# Mutating an antibody Fv against ComFB

The target was competence protein ComFB from Spongiibacteraceae.

Target sequence: MLLNEDITNFIEILVEEEFDAQGIADKHDTEYVQDLFCITLNQLPPHYVRSTIDVRINLTPEHRGELAQKITTAMNMGHEILHANRRGTVRNN

Starting Fv, with heavy (HC) and light (LC) chains each numbered sequentially: VH: EVQLVQSGAEVKKPGESLKISCKGSGYRFTRYWIGWVRQMPGKGLEWMGDIDPKSGSAYYSEKFKVQVTISADKSISTAYLQWSSLKASDTAMYYCARLAKFATPRFDYWGQGTLVTVSS VL: DIVMTQTPLSLSVTPGQPASISCRSSQSLTTSNGYSFLHWYLQKPGQSPQLLIYEGSKRFEGVPDRFSGSGSGTDFTLKISRVEAEDVGVYYCMQSWSPPFTFGQGTKVEIK

The predicted pose of the binder on its target:
């Protein structure tokens, strides 16, 4: 038995939904997109669920709004970190 | 590229059964729910219900709960809307749409629509 | 059920001019921290709907920046800063605060 079979971090799903909505993958190179995804997720407490559990019925609009705020804030911080790193002189620094 | 491709137009008589399909591609089908939206001729949009293709759990508008069945077959990335006994009042355009399901629910990509005509 | 009311129901606009569409809900759609369960769709003639604005003010990927959304609570507005011929169609607001998800009646935008 694999312990991680049919287990998902539903925070990862929410972040993917926002990346799709903003078109992040179309606006940036692959390394930037993957770095942003990692930086964003590492700022967010995970919420692991089994695939058969319907978390939709347990999420109130207020809870969904709290999650949306945390995700937006985490993505903005991730952009700032990556922009600062990429603005530096690239050659012999 | 995300695409939802629906089955073709249908012409039916009252009392007949019907099952229309919506096939998703360009994304992981089980990561998003699929919703069904009705548009009666010359009218606006009505949410009918949605389905989680991973679990197969369907959720219905009270208005449509008895009238239709929503299902999915994740092995072929397809959702279905079906009637056991059509009425003339079921004549409409039916859209499937991909539902971003957890943050603020919203339909981000839509199928081309399936026109269902029910007449005696 | 949450009732969504759009005004105007029809709008005729000279190309290049701004357009504004109002959507009002029968109850608040905005969380205490400012997130709105209100989305805008465009249905061009003969086409399926497409998402324009989500969460009241965010543009979906690929939507031109001439489209903007604003508002909170029960009152929301979609603005087109300069209407182009391709913007013709019916605009719908939709709430997703609670099932059943409901749409406004639609606002038909035409070029005059």
């Amino acid at each position: 038995m694999l312990l991680n079979e049919d287990i998902t971090n539903f925070i990862e799903i929410l972040v993917e939904e926002e990346f799709d909505a903003q078109g992040i993958a179309d606006k940036h190179d692959t390394e930037y997109v993957q770095d942003l995804f990692c930086i964003t997720l590492n700022q967010l407490p995970p919420h692991y669920v089994r695939s058969t559990i319907d978390v939709r019925i347990n999420l109130t609009p207020e809870h969904r709004g709290e999650l949306a705020q945390k995700i937006t804030t985490a993505m903005n911080m991730g952009h700032e970190i990556l922009h600062a790193n990429r603005r530096g002189t690239v050659r012999n620094n | 590229e995300v695409q939802l491709v629906q089955s073709g137009a249908e012409v039916k008589k009252p009392g007949e059964s019907l099952k229309i399909s919506c096939k998703g591609s360009g994304y992981r089908f089980t990561r998003y729910w699929i919703g069904w939206v009705r548009q009666m001729p010359g009218k606006g949009l009505e949410w009918m219900g949605d389905i989680d293709p991973k679990s197969g759990s369907a959720y219905y508008s009270e208005k449509f709960k008895v009238q239709v069945t929503i299902s999915a077959d994740k092995s072929i990335s397809t959702a279905y809307l079906q009637w056991s006994s059509l009425k003339a009042s079921d004549t409409a355009m039916y859209y499937c749409a991909r539902l971003a399901k957890f943050a603020t629910p919203r339909f981000d990509y839509w199928g081309q629509g399936t026109l269902v005509t029910v007449s005696s | 059920d949450i009732v969504m009311t759009q005004t105007p129901l029809s709008l005729s606009v000279t190309p290049g001019q701004p357009a504004s569409i109002s959507c009002r809900s029968s109850q608040s759609l905005t969380t205490s921290n400012g997130y709105s369960f209100l989305h805008w769709y465009l249905q061009k003639p003969g086409q399926s709907p497409q998402l324009l604005i989500y969460e009241g003010s965010k543009r979906f990927e690929g939507v031109p920046d001439r489209f903007s959304g604003s508002g909170s609570g029960t009152d929301f507005t979609l603005k087109i800063s300069r209407v182009e011929a391709e913007d013709v169609g019916v605009y719908y607001c939709m709430q997703s605060w609670s099932p059943p998800f409901t749409f406004g009646q639609g606002t038909k935008v035409e070029i005059k």

All structures and binding effects here were inferred by computation, not observed in experiments.

## Tyrosines in CDR-H2, CDR-H1 and CDR-L1

Introduced into the binder, HC Y59H left predicted affinity about the same. The CDR-H2 tyrosine had no persistent target contact. The histidine rested against target I53, but this brought no clear benefit, and the starting design remained the running best.

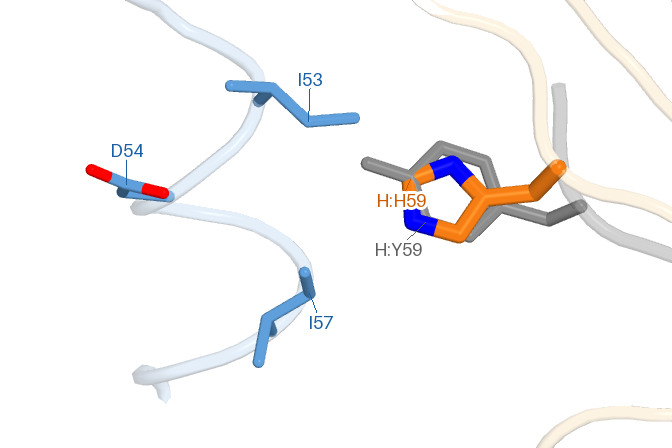
HC Y59H, with the old side chain in gray, the new one in orange, and target I53, D54 and I57 in blue. These views use one predicted model apiece and draw its polar contacts as dashes; some don't hold up in repeat predictions, and the text doesn't count them.

With HC Y32F, the binder was predicted to grip the target about as well as before. The CDR-H1 tyrosine lay against target E17 and hydrogen-bonded to target D20. Phenylalanine lost that bond and touched target E16 and E17, suggesting that the hydroxyl was dispensable. The mutation was not kept.

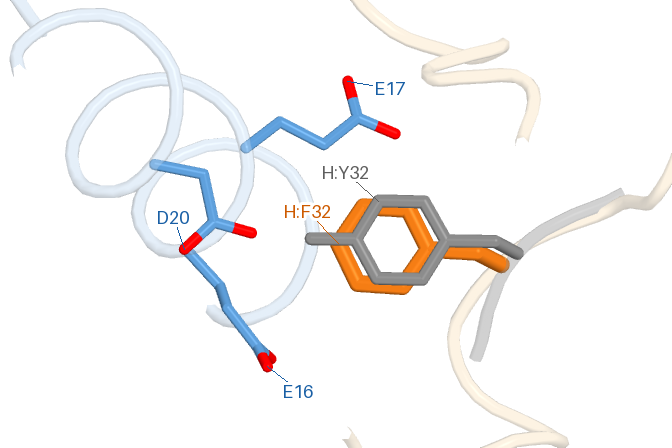
HC Y32F beside target E16, E17 and D20.

The LC Y35L variant was expected to bind about as well as the running best. The CDR-L1 tyrosine covered target G65, A68 and Q69 and hydrogen-bonded to the Q69 backbone. Leucine met R64, G65 and A68 on the same target helix, apparently an even trade, and tyrosine stayed.

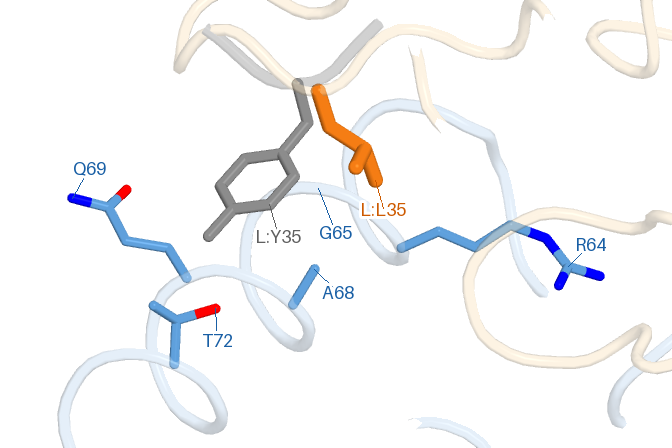
LC Y35L beside target R64, G65, A68, Q69 and T72.

## CDR-H3 and target E17

HC K101L enhanced modelled engagement with the target and became the running best. Both residues hydrogen-bonded through their backbone to target E17 and R64, so their direct contacts did not explain the gain. Elsewhere, HC F102 gained a backbone hydrogen bond to target E17, while HC R98 lost its salt bridge to target D20. An uncharged side chain may have better suited the nearby hydrophobic and basic target residues.

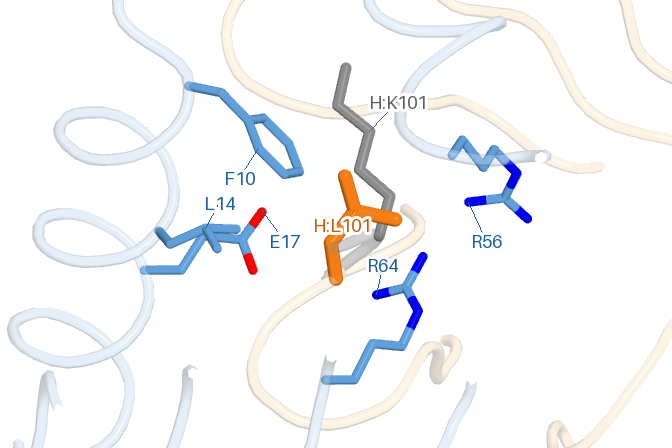
HC K101L among target F10, L14, E17, R56 and R64.

## The target surface from S51 to E62

The HC D52S mutation was neutral for predicted affinity. The CDR-H2 aspartate hydrogen-bonded to target T52, whereas serine made no lasting contact. HC W33 also let go of target T52 and I53 and met target D54. The rearrangement seemed tolerated, but was not carried forward.

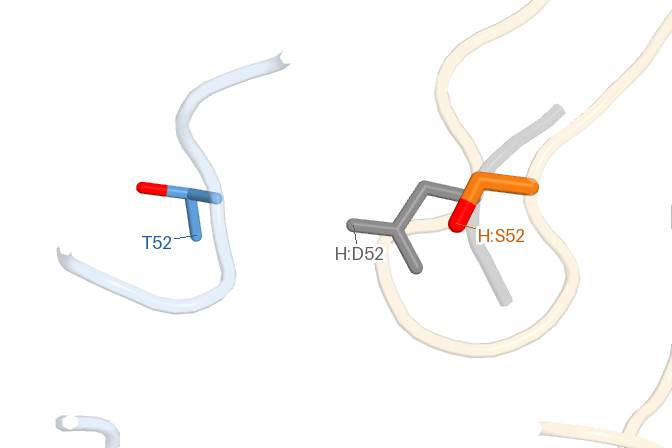
HC D52S beside target T52.

As for LC F101L, computed binding stayed about where it was. The CDR-L3 phenylalanine leaned on target R56, and the smaller leucine had no steady partner, suggesting that the ring contributed little. The running best was unchanged.

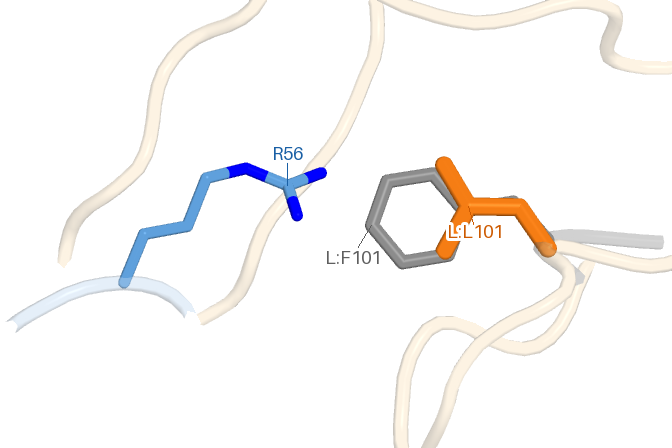
LC F101L beside target R56.

Introduced into CDR-L1, LC T31F severely compromised predicted affinity and was dropped. Both side chains sat against target P61 and E62, but neighbouring LC S32 lost its backbone and side-chain hydrogen bonds to E62. The bulky ring probably pushed the loop out of position for those bonds.

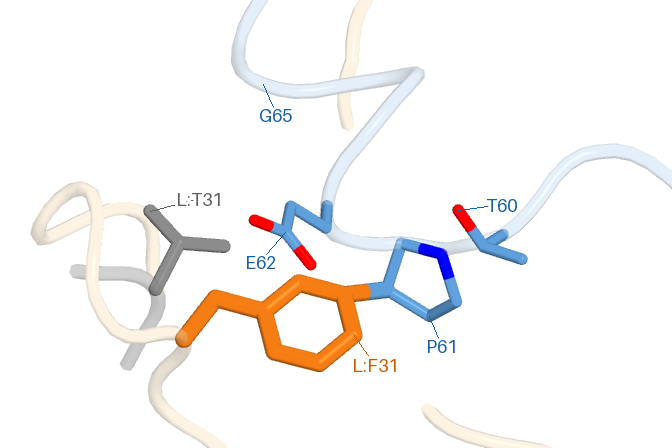
LC T31F beside target T60, P61, E62 and G65.

With HC W33I/LC Y54W/LC F101L, the binder was predicted to grip the target better, and all three mutations entered the running best. In CDR-H1, isoleucine kept tryptophan's contacts with target I53 and R56 but gave up its packing and hydrogen bond with target T52. HC D52 gained hydrogen bonds to target S51 and the T52 backbone, perhaps because the smaller residue let CDR-H2 approach.

In the framework, LC Y54 had only grazed target A21, and tryptophan found no stable contact. LC L101 merely brushed target R56, where phenylalanine had packed. Although LC F101L alone had been neutral, the gain could not be assigned to any single mutation.

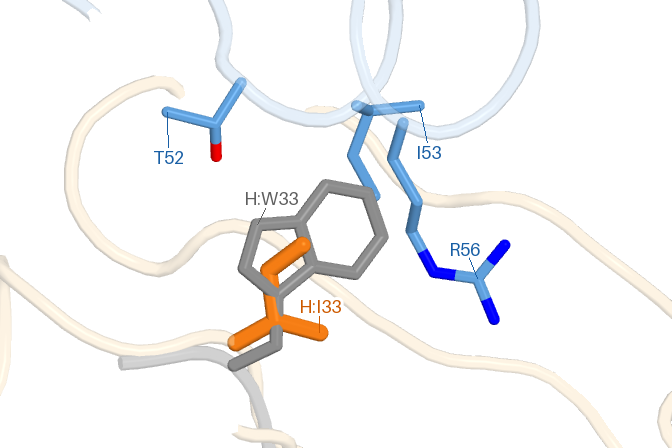
HC W33I beside target T52, I53 and R56.

The LC P100S variant was expected to bind more avidly than the running best, and replaced it. Neither residue at this CDR-L3 position held a target contact. However, adjacent LC P99 gained a backbone hydrogen bond to target R56, HC Y59 settled against that arginine, and HC I33 reached target T52. Removing proline's constraint may have let the loop turn a backbone carbonyl toward the arginine.

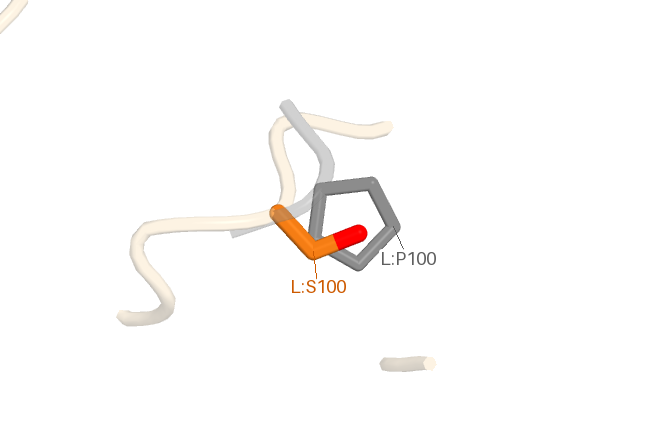
LC P100S, with no target residue close enough to be drawn.

## The heavy-chain loops and CDR-L3

When the binder took on HC L101K, its modelled engagement was greatly impaired, so leucine stayed. By this stage leucine lay against target F10. Lysine lost that contact, although it kept the backbone hydrogen bond to target E17 and added one to target R64. HC I33 and D52 also lost contacts with target T52 and S51, respectively. This supported the inference that the site preferred a hydrophobic side chain to a positive charge.

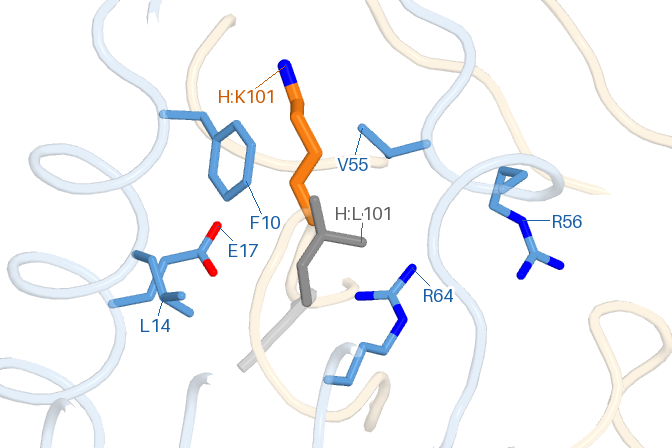
HC L101K among target F10, L14, E17, V55, R56 and R64.

The HC I33W/HC S57D/LC P99A combination reduced predicted affinity and was not kept. Tryptophan regained its hydrogen bond to target T52 and its contact with target I53. In CDR-H2, aspartate kept serine's contact with I53 and hydrogen-bonded to target S51, while HC D52 lost its own bond to S51. Alanine preserved proline's backbone bond to target R56 but no longer touched target I57. The new hydrogen bonds were evidently not enough, though no one mutation could be blamed.

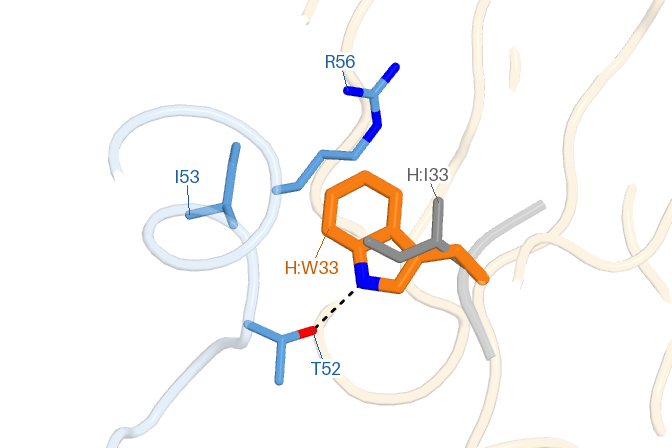
HC I33W beside target T52, I53 and R56.

When it came to HC F102R, computed binding got worse, and phenylalanine was retained. This CDR-H3 ring nestled between two target helices, against L14, E17, E18, A68 and I71. Arginine kept the backbone bond to target E17, touched both glutamates and formed a salt bridge with E18, but lost target L14, A68 and I71. The charge pair apparently could not repay the lost hydrophobic packing.

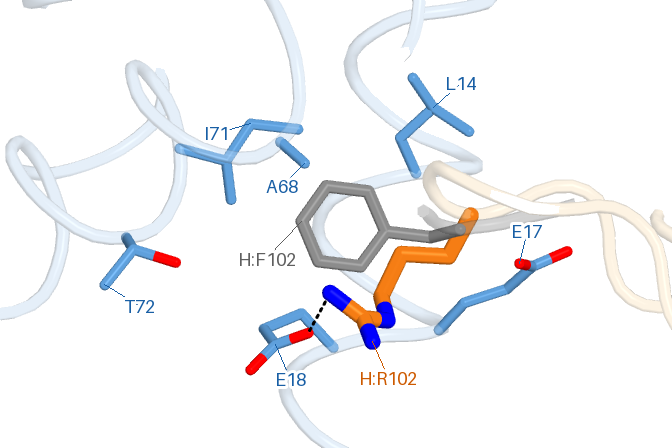
HC F102R among target L14, E17, E18, A68, I71 and T72.

Introduced into CDR-L3, LC P99L gave a lower predicted affinity and was set aside. Leucine reproduced proline's backbone bond to target R56 and its contact with target I57, so the direct contacts offered no explanation. Among the shifts elsewhere, HC Y59 left target R56, and HC L101 moved from target F10 to V55 and R56. Proline may have helped hold the surrounding loops in place.

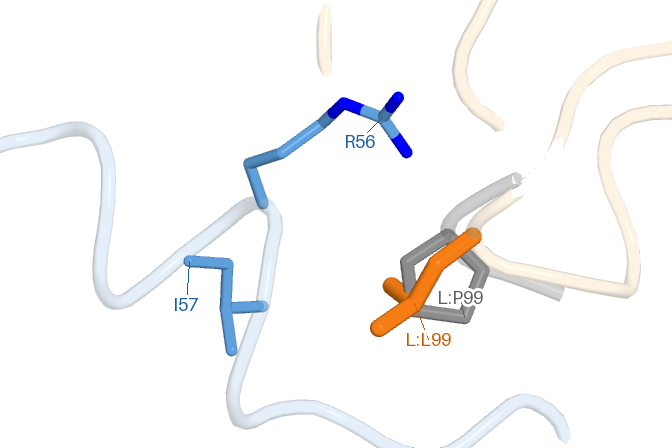
LC P99L beside target R56 and I57.

With HC D52I, the binder was predicted to grip the target less well, and aspartate stayed. Its hydrogen bonds to target S51, T52 and the T52 backbone gave way to a nonpolar contact with target I53, and HC S55 also lost its hold on S51. Serine had been tolerated before this network formed, so the position may have needed a small polar residue more than a charge.

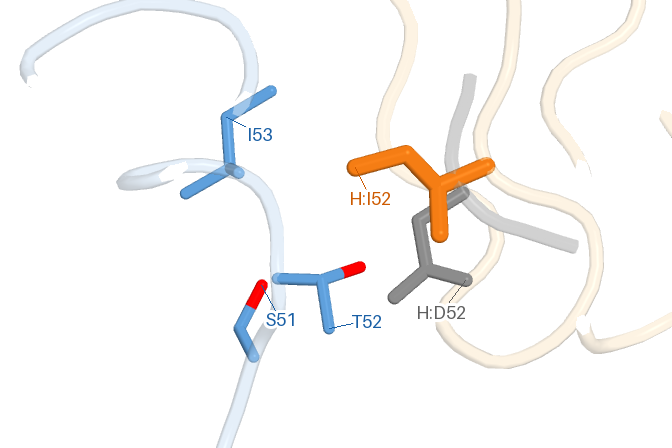
HC D52I beside target S51, T52 and I53.

The HC L101V variant was expected to bind far less avidly than the running best and was discarded. Valine lost leucine's contact with target F10 and its backbone bond to target E17, only skimming target L14, E17 and R64. HC Y32 also lost its bond to target D20. Hydrophobicity alone seemed insufficient: the shorter, beta-branched side chain probably lacked reach and disturbed the backbone.

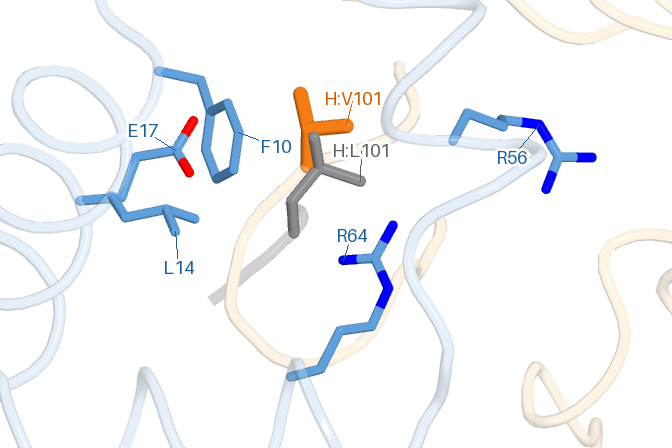
HC L101V among target F10, L14, E17, R56 and R64.

## The whole interface

The overall best design carried HC W33I/K101L and LC Y54W/P100S/F101L. It was predicted to bind far better than the starting Fv, and its interface was modelled with confidence.

Final sequence: VH: EVQLVQSGAEVKKPGESLKISCKGSGYRFTRYIIGWVRQMPGKGLEWMGDIDPKSGSAYYSEKFKVQVTISADKSISTAYLQWSSLKASDTAMYYCARLALFATPRFDYWGQGTLVTVSS VL: DIVMTQTPLSLSVTPGQPASISCRSSQSLTTSNGYSFLHWYLQKPGQSPQLLIWEGSKRFEGVPDRFSGSGSGTDFTLKISRVEAEDVGVYYCMQSWSPSLTFGQGTKVEIK

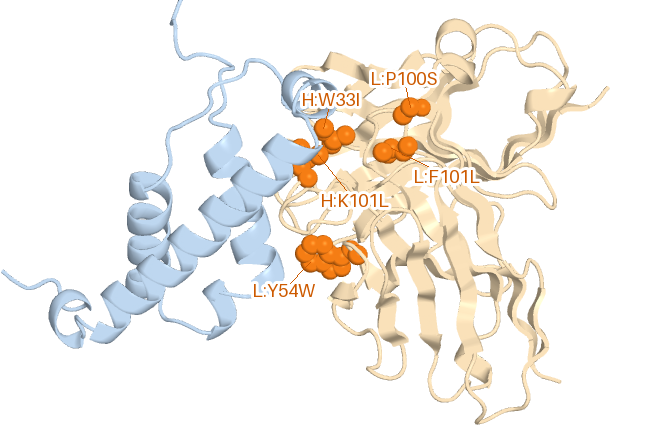
The final complex, with the target in pale blue, the binder in pale orange and the side chains that differ from the start as orange spheres.

The predictions favored a hydrophobic pair in CDR-H3: leucine at HC 101 reaching target F10, and phenylalanine at HC 102 against target L14, A68 and I71, both with backbone bonds to target E17. They also favored a small polar residue at HC 52 facing target S51 and T52. Around target R56, which formed a salt bridge with HC D50, they preferred proline at LC 99 followed by serine at LC 100. HC I33, LC W54 and LC L101 were supported only as a group, while HC 32, HC 59 and LC 35 tolerated the replacements tried in the starting design.

The changes to avoid, by these predictions, were a positive charge at HC 101 or 102, valine at HC 101, isoleucine at HC 52, leucine at LC 99, and a bulky ring at LC 31, where the compact threonine left LC S32 free to bond with target E62.